The target is a CSD domain-containing protein from a Clostridia bacterium, with this sequence: MGKEKVYRGIVKNYNEKKGYGFIAREDKQGDLFFHISDVLDRDYNPQRNEQVEFEVAEGRKDRQKAIQVKRVVK

Our starting binder is this nanobody: QVQLQESGGGLVQAGGSLRLTCALSERNSDISAMGWFRQPPGKEREFVASLNLDFGSTHYTDSVKGRFTISRDNAENTLYLQMNSLKTEDTAVYYCAASEGYGGFTVSDADYWGQGTQVTVSS

This is the structural model for those sequences.
Amino acid sequence: MGKEKVYRGIVKNYNEKKGYGFIAREDKQGDLFFHISDVLDRDYNPQRNEQVEFEVAEGRKDRQKAIQVKRVVK
Amino acid sequence: QVQLQESGGGLVQAGGSLRLTCALSERNSDISAMGWFRQPPGKEREFVASLNLDFGSTHYTDSVKGRFTISRDNAENTLYLQMNSLKTEDTAVYYCAASEGYGGFTVSDADYWGQGTQVTVSS
């Protein structure tokens, strides 16, 4: 249950109209796609340079995505 | 509706350069990414490069990093692939591609395809 790895990264960009963006991962594994529906706090509007925590899930066949995205306050 | 037309292919010696052009006949606001794939002789089509139209970010397959550059003009109707330091392994039919939705391409995941342009690199 608590076995899922939690990663950290910084919001690189976010398109509010289309509801998606990318996270620059601290572990340098490349940018990771996220959609606003996978952001836990419905009131959080992602902005560039904000620190987030997330889990990695499989999306399409050869792509991964961020899920359980949570802003790291302060 | 959305149509893609490649040009600029040809025969070039190893070490040479070519610039491919892809004309987009109609802009669809749902298109979020454009890119290039290639199909070498006797092999499956493979990803080469992509450009996210919403953020301007680019991605390249490892074998072309530092040699190929994807770009577009300011009118946003034309996509380019500048290919430098060409190798015989770059010989392939090159396809322009576009995708709707959440940007990026997989090996087989594009919504629109061009007809292809042949690039042949001789030793």

Every structure here is a model, and every effect on binding is calculated rather than measured.

We begin with F55M. The binder's Phe55, in CDR2, lies against the target's Asn13, Tyr14, Asn15, Tyr20, Gly21 and Phe22. The substitution is predicted to be damaging, so the starting design remains the incumbent, our best design so far. The mutant cannot be placed reliably on the target. Methionine is hydrophobic too, but its flexible chain is probably a poor replacement for a flat ring among these aromatic neighbours.

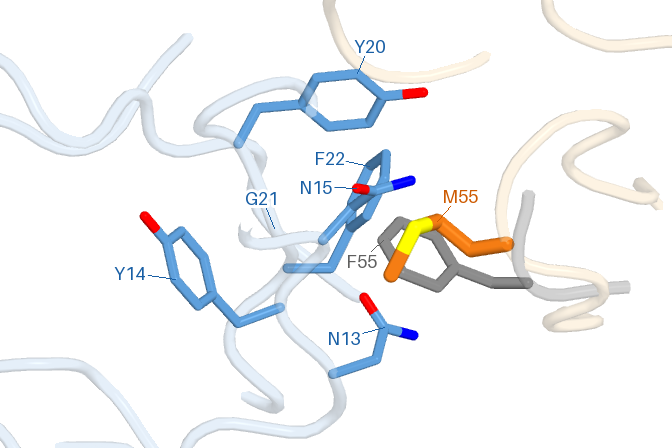
F55M beside the target's Asn13, Tyr20 and Phe22, with the old side chain in gray, the new one in orange and target residues in blue. Throughout, dashed lines are the polar contacts of just the one model drawn; the discussion ignores those that don't recur across predictions.

Now take F55Y+F105G+D109Y. Besides changing Phe55, this reaches into CDR3, where Phe105 grazes the target's Arg63 and Asp109 has no regular partner. The combination is predicted to be damaging, and we keep the incumbent. The models offer no trustworthy arrangement, so we cannot separate the added hydroxyl at 55 from the ring removed at 105 or the ring added at 109.

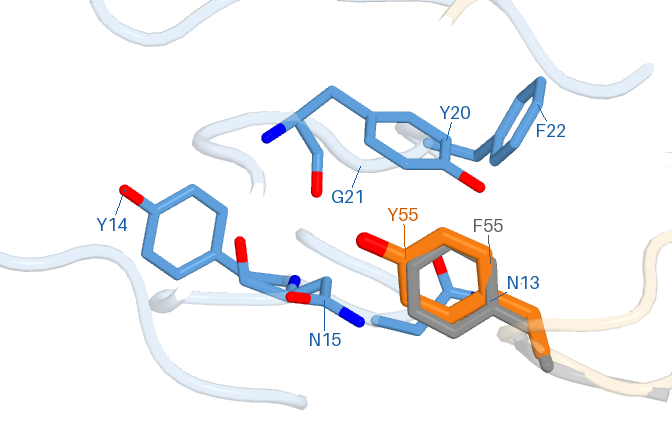
F55Y laid onto the earlier design's pose, near the target's Asn13, Tyr20 and Phe22.

Y102K+F105Q+D109E stays within CDR3. The binder's Tyr102 rests on the target's Tyr20, Phe33 and His35, while Phe105 and Asp109 make little or no contact. Here the predicted effect is damaging, and the incumbent stands. The binding geometry is unresolved. Trading two rings for polar chains may cost packing, and lysine may be unwelcome on a target rich in basic residues.

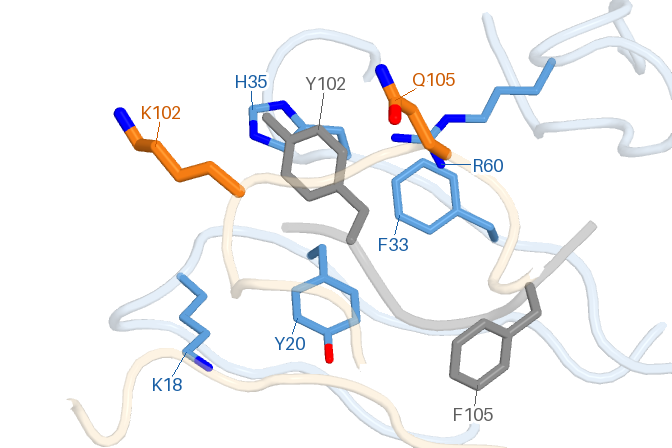
Y102K and F105Q laid onto the earlier design's pose, near the target's Tyr20, Phe33 and His35.

Next comes G104E, at a CDR3 glycine that only brushes the target's Arg63. This is predicted to be advantageous, and the mutant becomes the incumbent. Glu104 leans against the target's Phe22 and makes a backbone hydrogen bond with Arg63, while the binder's Asp109 gains contact with the target's Lys61. No salt bridge appears for the glutamate, so the benefit may come from added packing and a better seated loop.

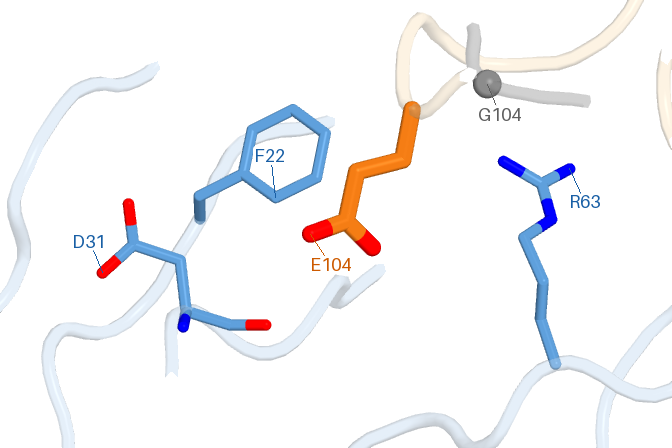
G104E with the target's Phe22, Asp31 and Arg63.

With S99R we change a CDR3 serine at the fringe of the target's Lys61. The substitution is predicted to be severely damaging, and we stay with the G104E design. No dependable complex emerges. A long, positive side chain near the target's Lys61 and Arg63 could bring both crowding and repulsion.

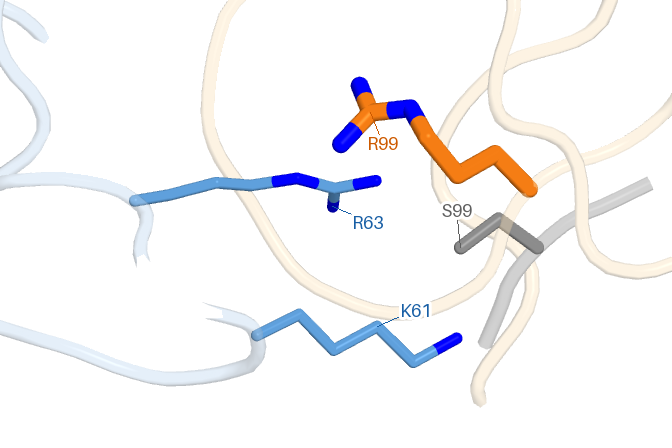
S99R with the target's Lys61 and Arg63.

Consider F55Y+E104D+D109S. Phe55 occupies its aromatic patch, and Glu104 touches the target's Phe22 and Arg63. In this incumbent, Asp109 has a backbone hydrogen bond with the target's Lys61 and a salt bridge to Arg63. The set is predicted to be highly damaging and is dropped. Its placement is uncertain. Serine cannot keep that salt bridge, and aspartate has less reach than glutamate, but the change at 55 could matter as much.

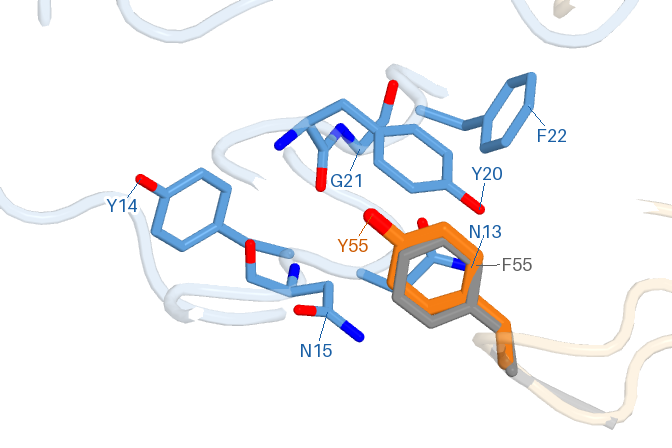
F55Y laid onto the earlier design's pose, beside the target's Asn15, Tyr20 and Phe22.

G101I+G103D+E104G rewrites the middle of CDR3. Gly101 has no consistent contact, Gly103 skims the target's Tyr20, Phe22 and Arg63, and Glu104 gives up its side chain against Phe22 to become glycine again. Together they are predicted to be advantageous, and all three go into the new incumbent.

Asp103 now sits against the target's Phe33, Arg60 and Arg63, with a backbone hydrogen bond to Arg63. Ile101 just reaches Arg60, and Gly104 retains a faint contact with Arg63. The binder's Tyr102 moves from the target's Tyr20 and Phe33 to Phe22. Its Ser32 gains a hydrogen bond to the target's Lys18, while its Asp109 loses packing against Lys61. Position 103, flanked by arginines, plausibly suits an acid better, though the gain belongs to the whole set.

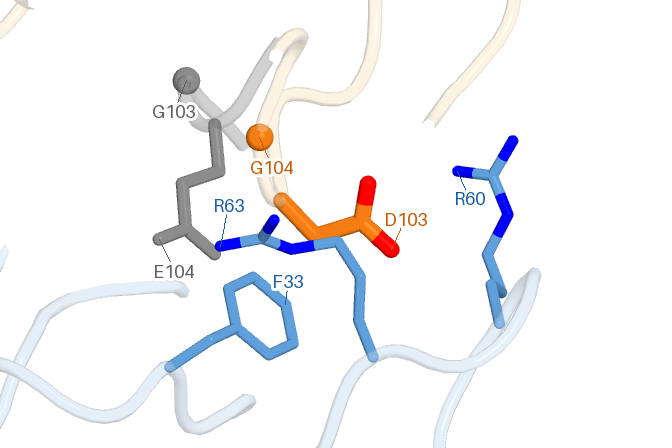
G103D and E104G, with the old binder laid onto the new pose, near the target's Phe33, Arg60 and Arg63.

In D30M+G104P+D109N, each original residue makes only a light contact: Asp30 in CDR1 with the target's Lys18, Gly104 with Arg63, and Asp109 with Lys61. The prediction is strongly damaging, so the incumbent holds. The models settle on no reliable fit. Two negative charges disappear near lysines, and proline restricts a flexible backbone; either could contribute.

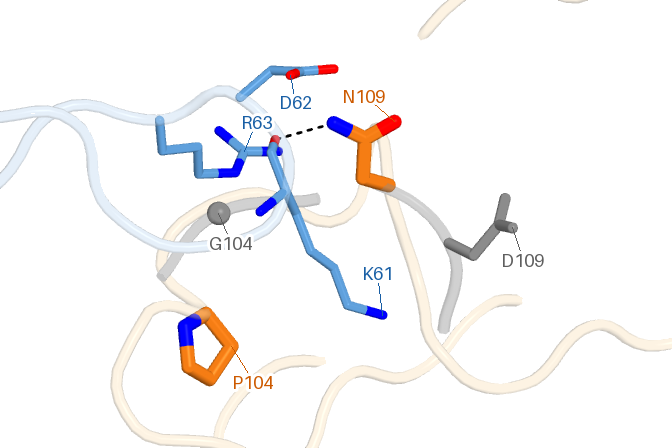
D109N and G104P near the target's Lys61, Asp62 and Arg63.

D30H+F55Y+V107Y touches all three loops. Asp30 lies at the edge of the target's Lys18, Phe55 covers the patch around Tyr20 and Phe22, and Val107 grazes Arg63. This mutant is predicted to be very damaging, and we set it aside. With no credible structure to inspect, we cannot apportion the loss among the removed acid and the two tyrosines.

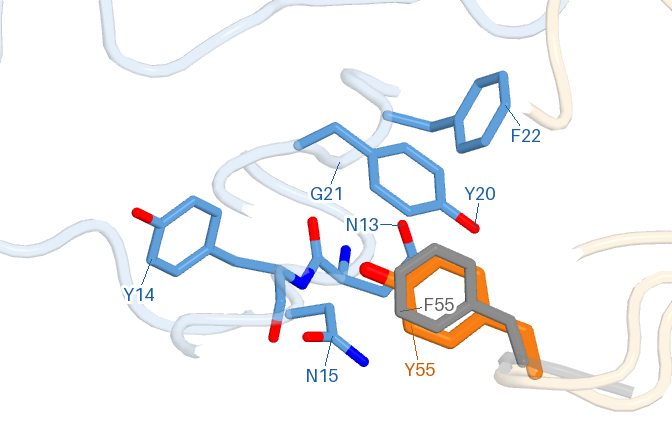
F55Y laid onto the earlier design's pose, among the target's Tyr14, Tyr20 and Phe22.

Now A33I+S57D+Y102P. Neither Ala33 in CDR1 nor Ser57 in CDR2 has a lasting contact, while Tyr102 rests on the target's Phe22. The trio is predicted to be advantageous and is carried forward as the incumbent.

Asp57 forms a salt bridge with the target's Lys12, Pro102 lies against Tyr20, and Ile33 stays out of regular contact. Further along CDR3, Ser108 gains hydrogen bonds to the target's Lys61, and Asp109 bridges to Arg63. The new charge pairs offer one explanation, and proline may also hold the loop in a useful shape. No substitution is isolated here, but position 102 evidently can do without an aromatic ring.

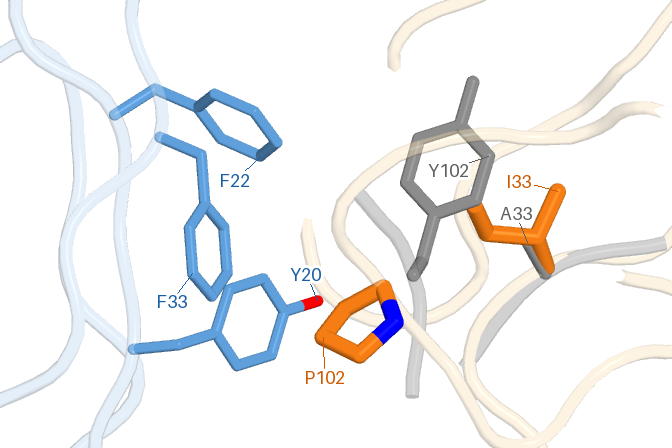
Y102P and A33I with the target's Tyr20, Phe22 and Phe33.

We turn to D103A. In the incumbent, Asp103 touches the target's Phe33, forms salt bridges with Arg60 and Arg63, and makes a backbone hydrogen bond with Arg63. Alanine is predicted to be damaging, so aspartate stays. Ala103 keeps only the Phe33 contact, and the binder's Ser108 loses a hydrogen bond to the target's Lys61. This single change suggests that the carboxylate's pairing with the arginines helps secure CDR3.

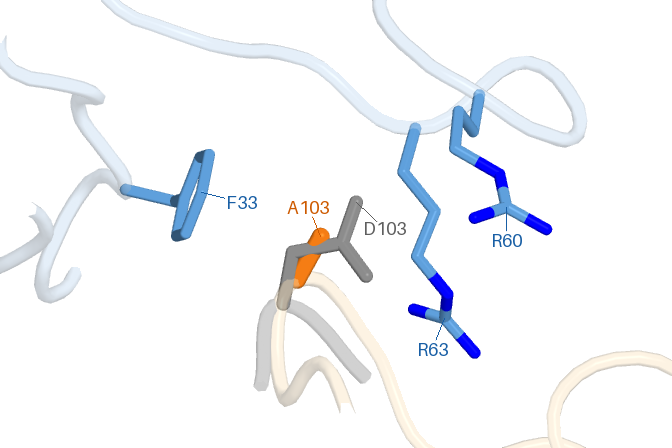
D103A with the target's Phe33, Arg60 and Arg63.

Here is F55Y on its own, at the ring that spans the target's Asn13 to Asn15 and Tyr20 to Phe22. It is predicted to be severely damaging, and Phe55 is retained. The mutant has no well-defined position on the target. Since only a hydroxyl is added, the site probably lacks room for it, or buries it without a partner. That may also help explain the earlier mutants containing Tyr55.

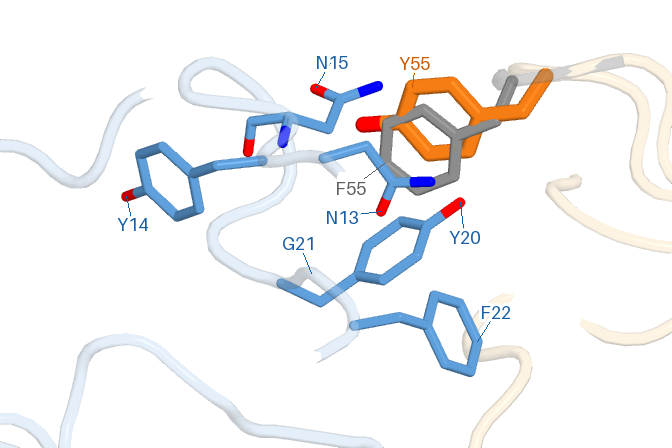
F55Y with the target's Asn13, Tyr14, Asn15, Tyr20, Gly21 and Phe22.

I101W+D103Y+G104Y puts three aromatic residues into CDR3. Ile101 currently lies against the target's Arg60, Asp103 pairs with Arg60 and Arg63, and Gly104 brushes Arg63. The result is predicted to be heavily damaging, leaving the incumbent in place.

Trp101 contacts the target's Phe33 and Arg60, and Tyr103 touches both of those and Arg63. Tyr104 meets Arg63 through packing and a backbone hydrogen bond, and also hydrogen bonds to the backbone of the target's Asp31. Yet the salt bridges at 103 are gone, along with a hydrogen bond from the binder's Ser108 to Lys61. Extra contact apparently does not make up for them.

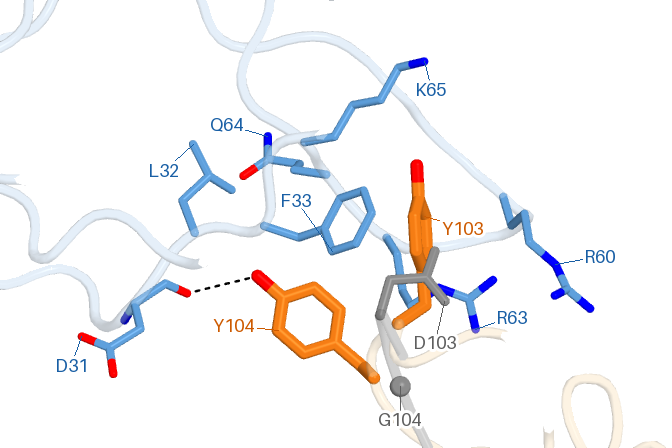
D103Y and G104Y near the target's Asp31, Phe33, Arg60 and Arg63.

F55T puts a small, branched residue where the ring meets the target's Tyr20, Phe22 and their neighbours. The predicted effect is strongly damaging, so nothing is carried forward. Thr55 still touches the target's Asn13, Tyr20 and Phe22, but loses Tyr14, Asn15 and Gly21. The binder's Asp54 and Asp57 gain hydrogen bonds with the target's Asn15 and Asn13, respectively, while Asp103 loses its bridge to Arg63 and Ser108 a hydrogen bond to Lys61. Threonine likely underfills the site, letting the whole interface shift.

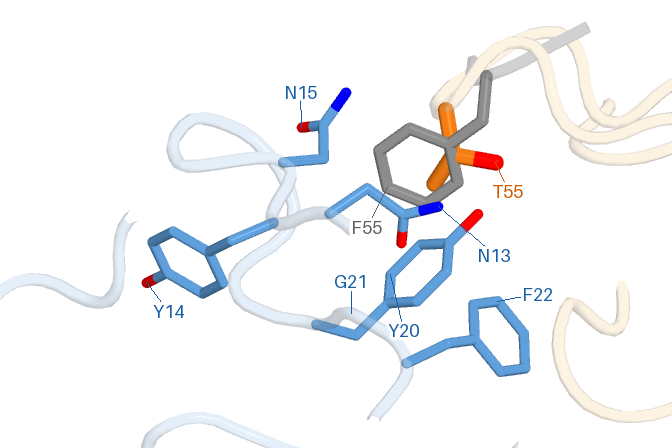
F55T beside the target's Asn13, Tyr20 and Phe22.

Take F55Q+P102T+D103I, which replaces the ring on the aromatic patch, the proline against the target's Tyr20, and the acid between Arg60 and Arg63. It is predicted to be very damaging, and the incumbent is unchanged. No convincing complex is modelled. Both Phe55 and Asp103 have proved sensitive individually, so losing them together is a plausible cause.

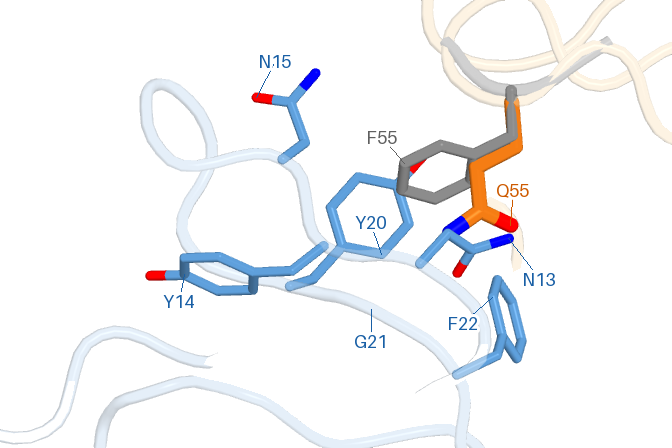
F55Q laid onto the earlier design's pose, near the target's Asn13, Tyr20 and Phe22.

In N52W+D103Y+S108H, all three original residues make polar contacts: Asn52 in CDR2 hydrogen bonds to the target's Tyr20, Asp103 pairs with the arginines, and Ser108 hydrogen bonds to Lys61. Replacing them is predicted to be highly damaging, and we keep the incumbent.

Trp52 lies against the target's Phe22, Tyr103 spreads over Phe33, Gly59, Arg60 and Arg63, and His108 hardly reaches Lys61. Also lost are the binder's Ser32 hydrogen bond to Lys18, its Phe55 contact with Gly21 and its Asp109 bridge to Lys61. The bulky rings seem to disrupt a polar network without compensating for it.

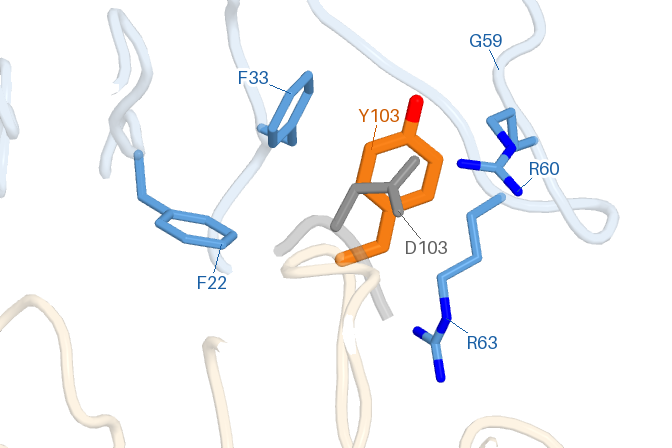
D103Y near the target's Phe33, Gly59, Arg60 and Arg63.

Now S29D+P102V+D103F. Ser29 in CDR1 has a backbone hydrogen bond with the target's Lys18, Pro102 rests on Tyr20, and Asp103 bridges Arg60 and Arg63. This combination is predicted to be severely damaging and is not kept.

Asp29 preserves the backbone bond, while Val102 leaves Tyr20 and only grazes the target's Phe22. Phe103 covers Phe33, Gly59 and both arginines without any salt bridge, and the binder's Ser108 again loses a hydrogen bond to Lys61. The missing carboxylate is a likely contributor, though the lost proline may matter too.

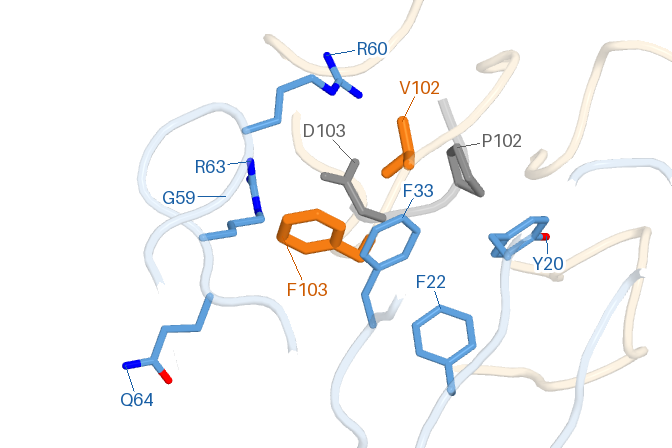
D103F and P102V near the target's Tyr20, Phe22, Phe33, Arg60 and Arg63.

Our best design overall is therefore A33I+S57D+G101I+Y102P+G103D relative to the start, with position 104 back to glycine. It is predicted to bind far better than the starting nanobody, although confidence in its modelled interface is only moderate.

Its sequence is: QVQLQESGGGLVQAGGSLRLTCALSERNSDISIMGWFRQPPGKEREFVASLNLDFGDTHYTDSVKGRFTISRDNAENTLYLQMNSLKTEDTAVYYCAASEIPDGFTVSDADYWGQGTQVTVSS

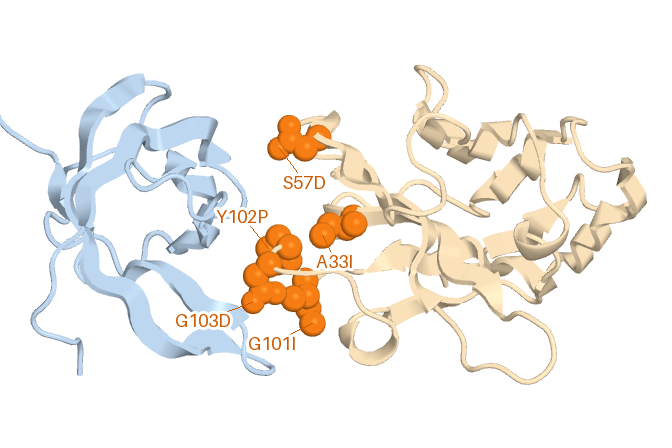
The final complex, with the target in pale blue, the binder in pale orange and side chains that differ from the start as orange spheres.

So what does this target want? The predictions favor an aromatic anchor supported by acidic and hydrogen-bonding residues. The clearest preferences are phenylalanine at binder position 55, against the target's Tyr20 and Phe22, and aspartate at 103, between Arg60 and Arg63.

Around these, the favored design pairs binder aspartates with target bases: Asp54 with Lys18, Asp57 with Lys12, and Asp109 with Lys61 and Arg63. The binder's Asn52 and Asp54 hydrogen bond to Tyr20, Ser108 to Lys61, and CDR1 residues to Lys18. Its Ile101 and Pro102 provide nonpolar contact with Arg60 and Tyr20. These supporting residues are not tested singly, so their individual importance is less certain.

The predictions argue against methionine, threonine or even tyrosine at 55, against arginine at 99 beside the target's basic residues, and against trading the charge at 103 for a neutral side chain, even a ring that touches more of the target.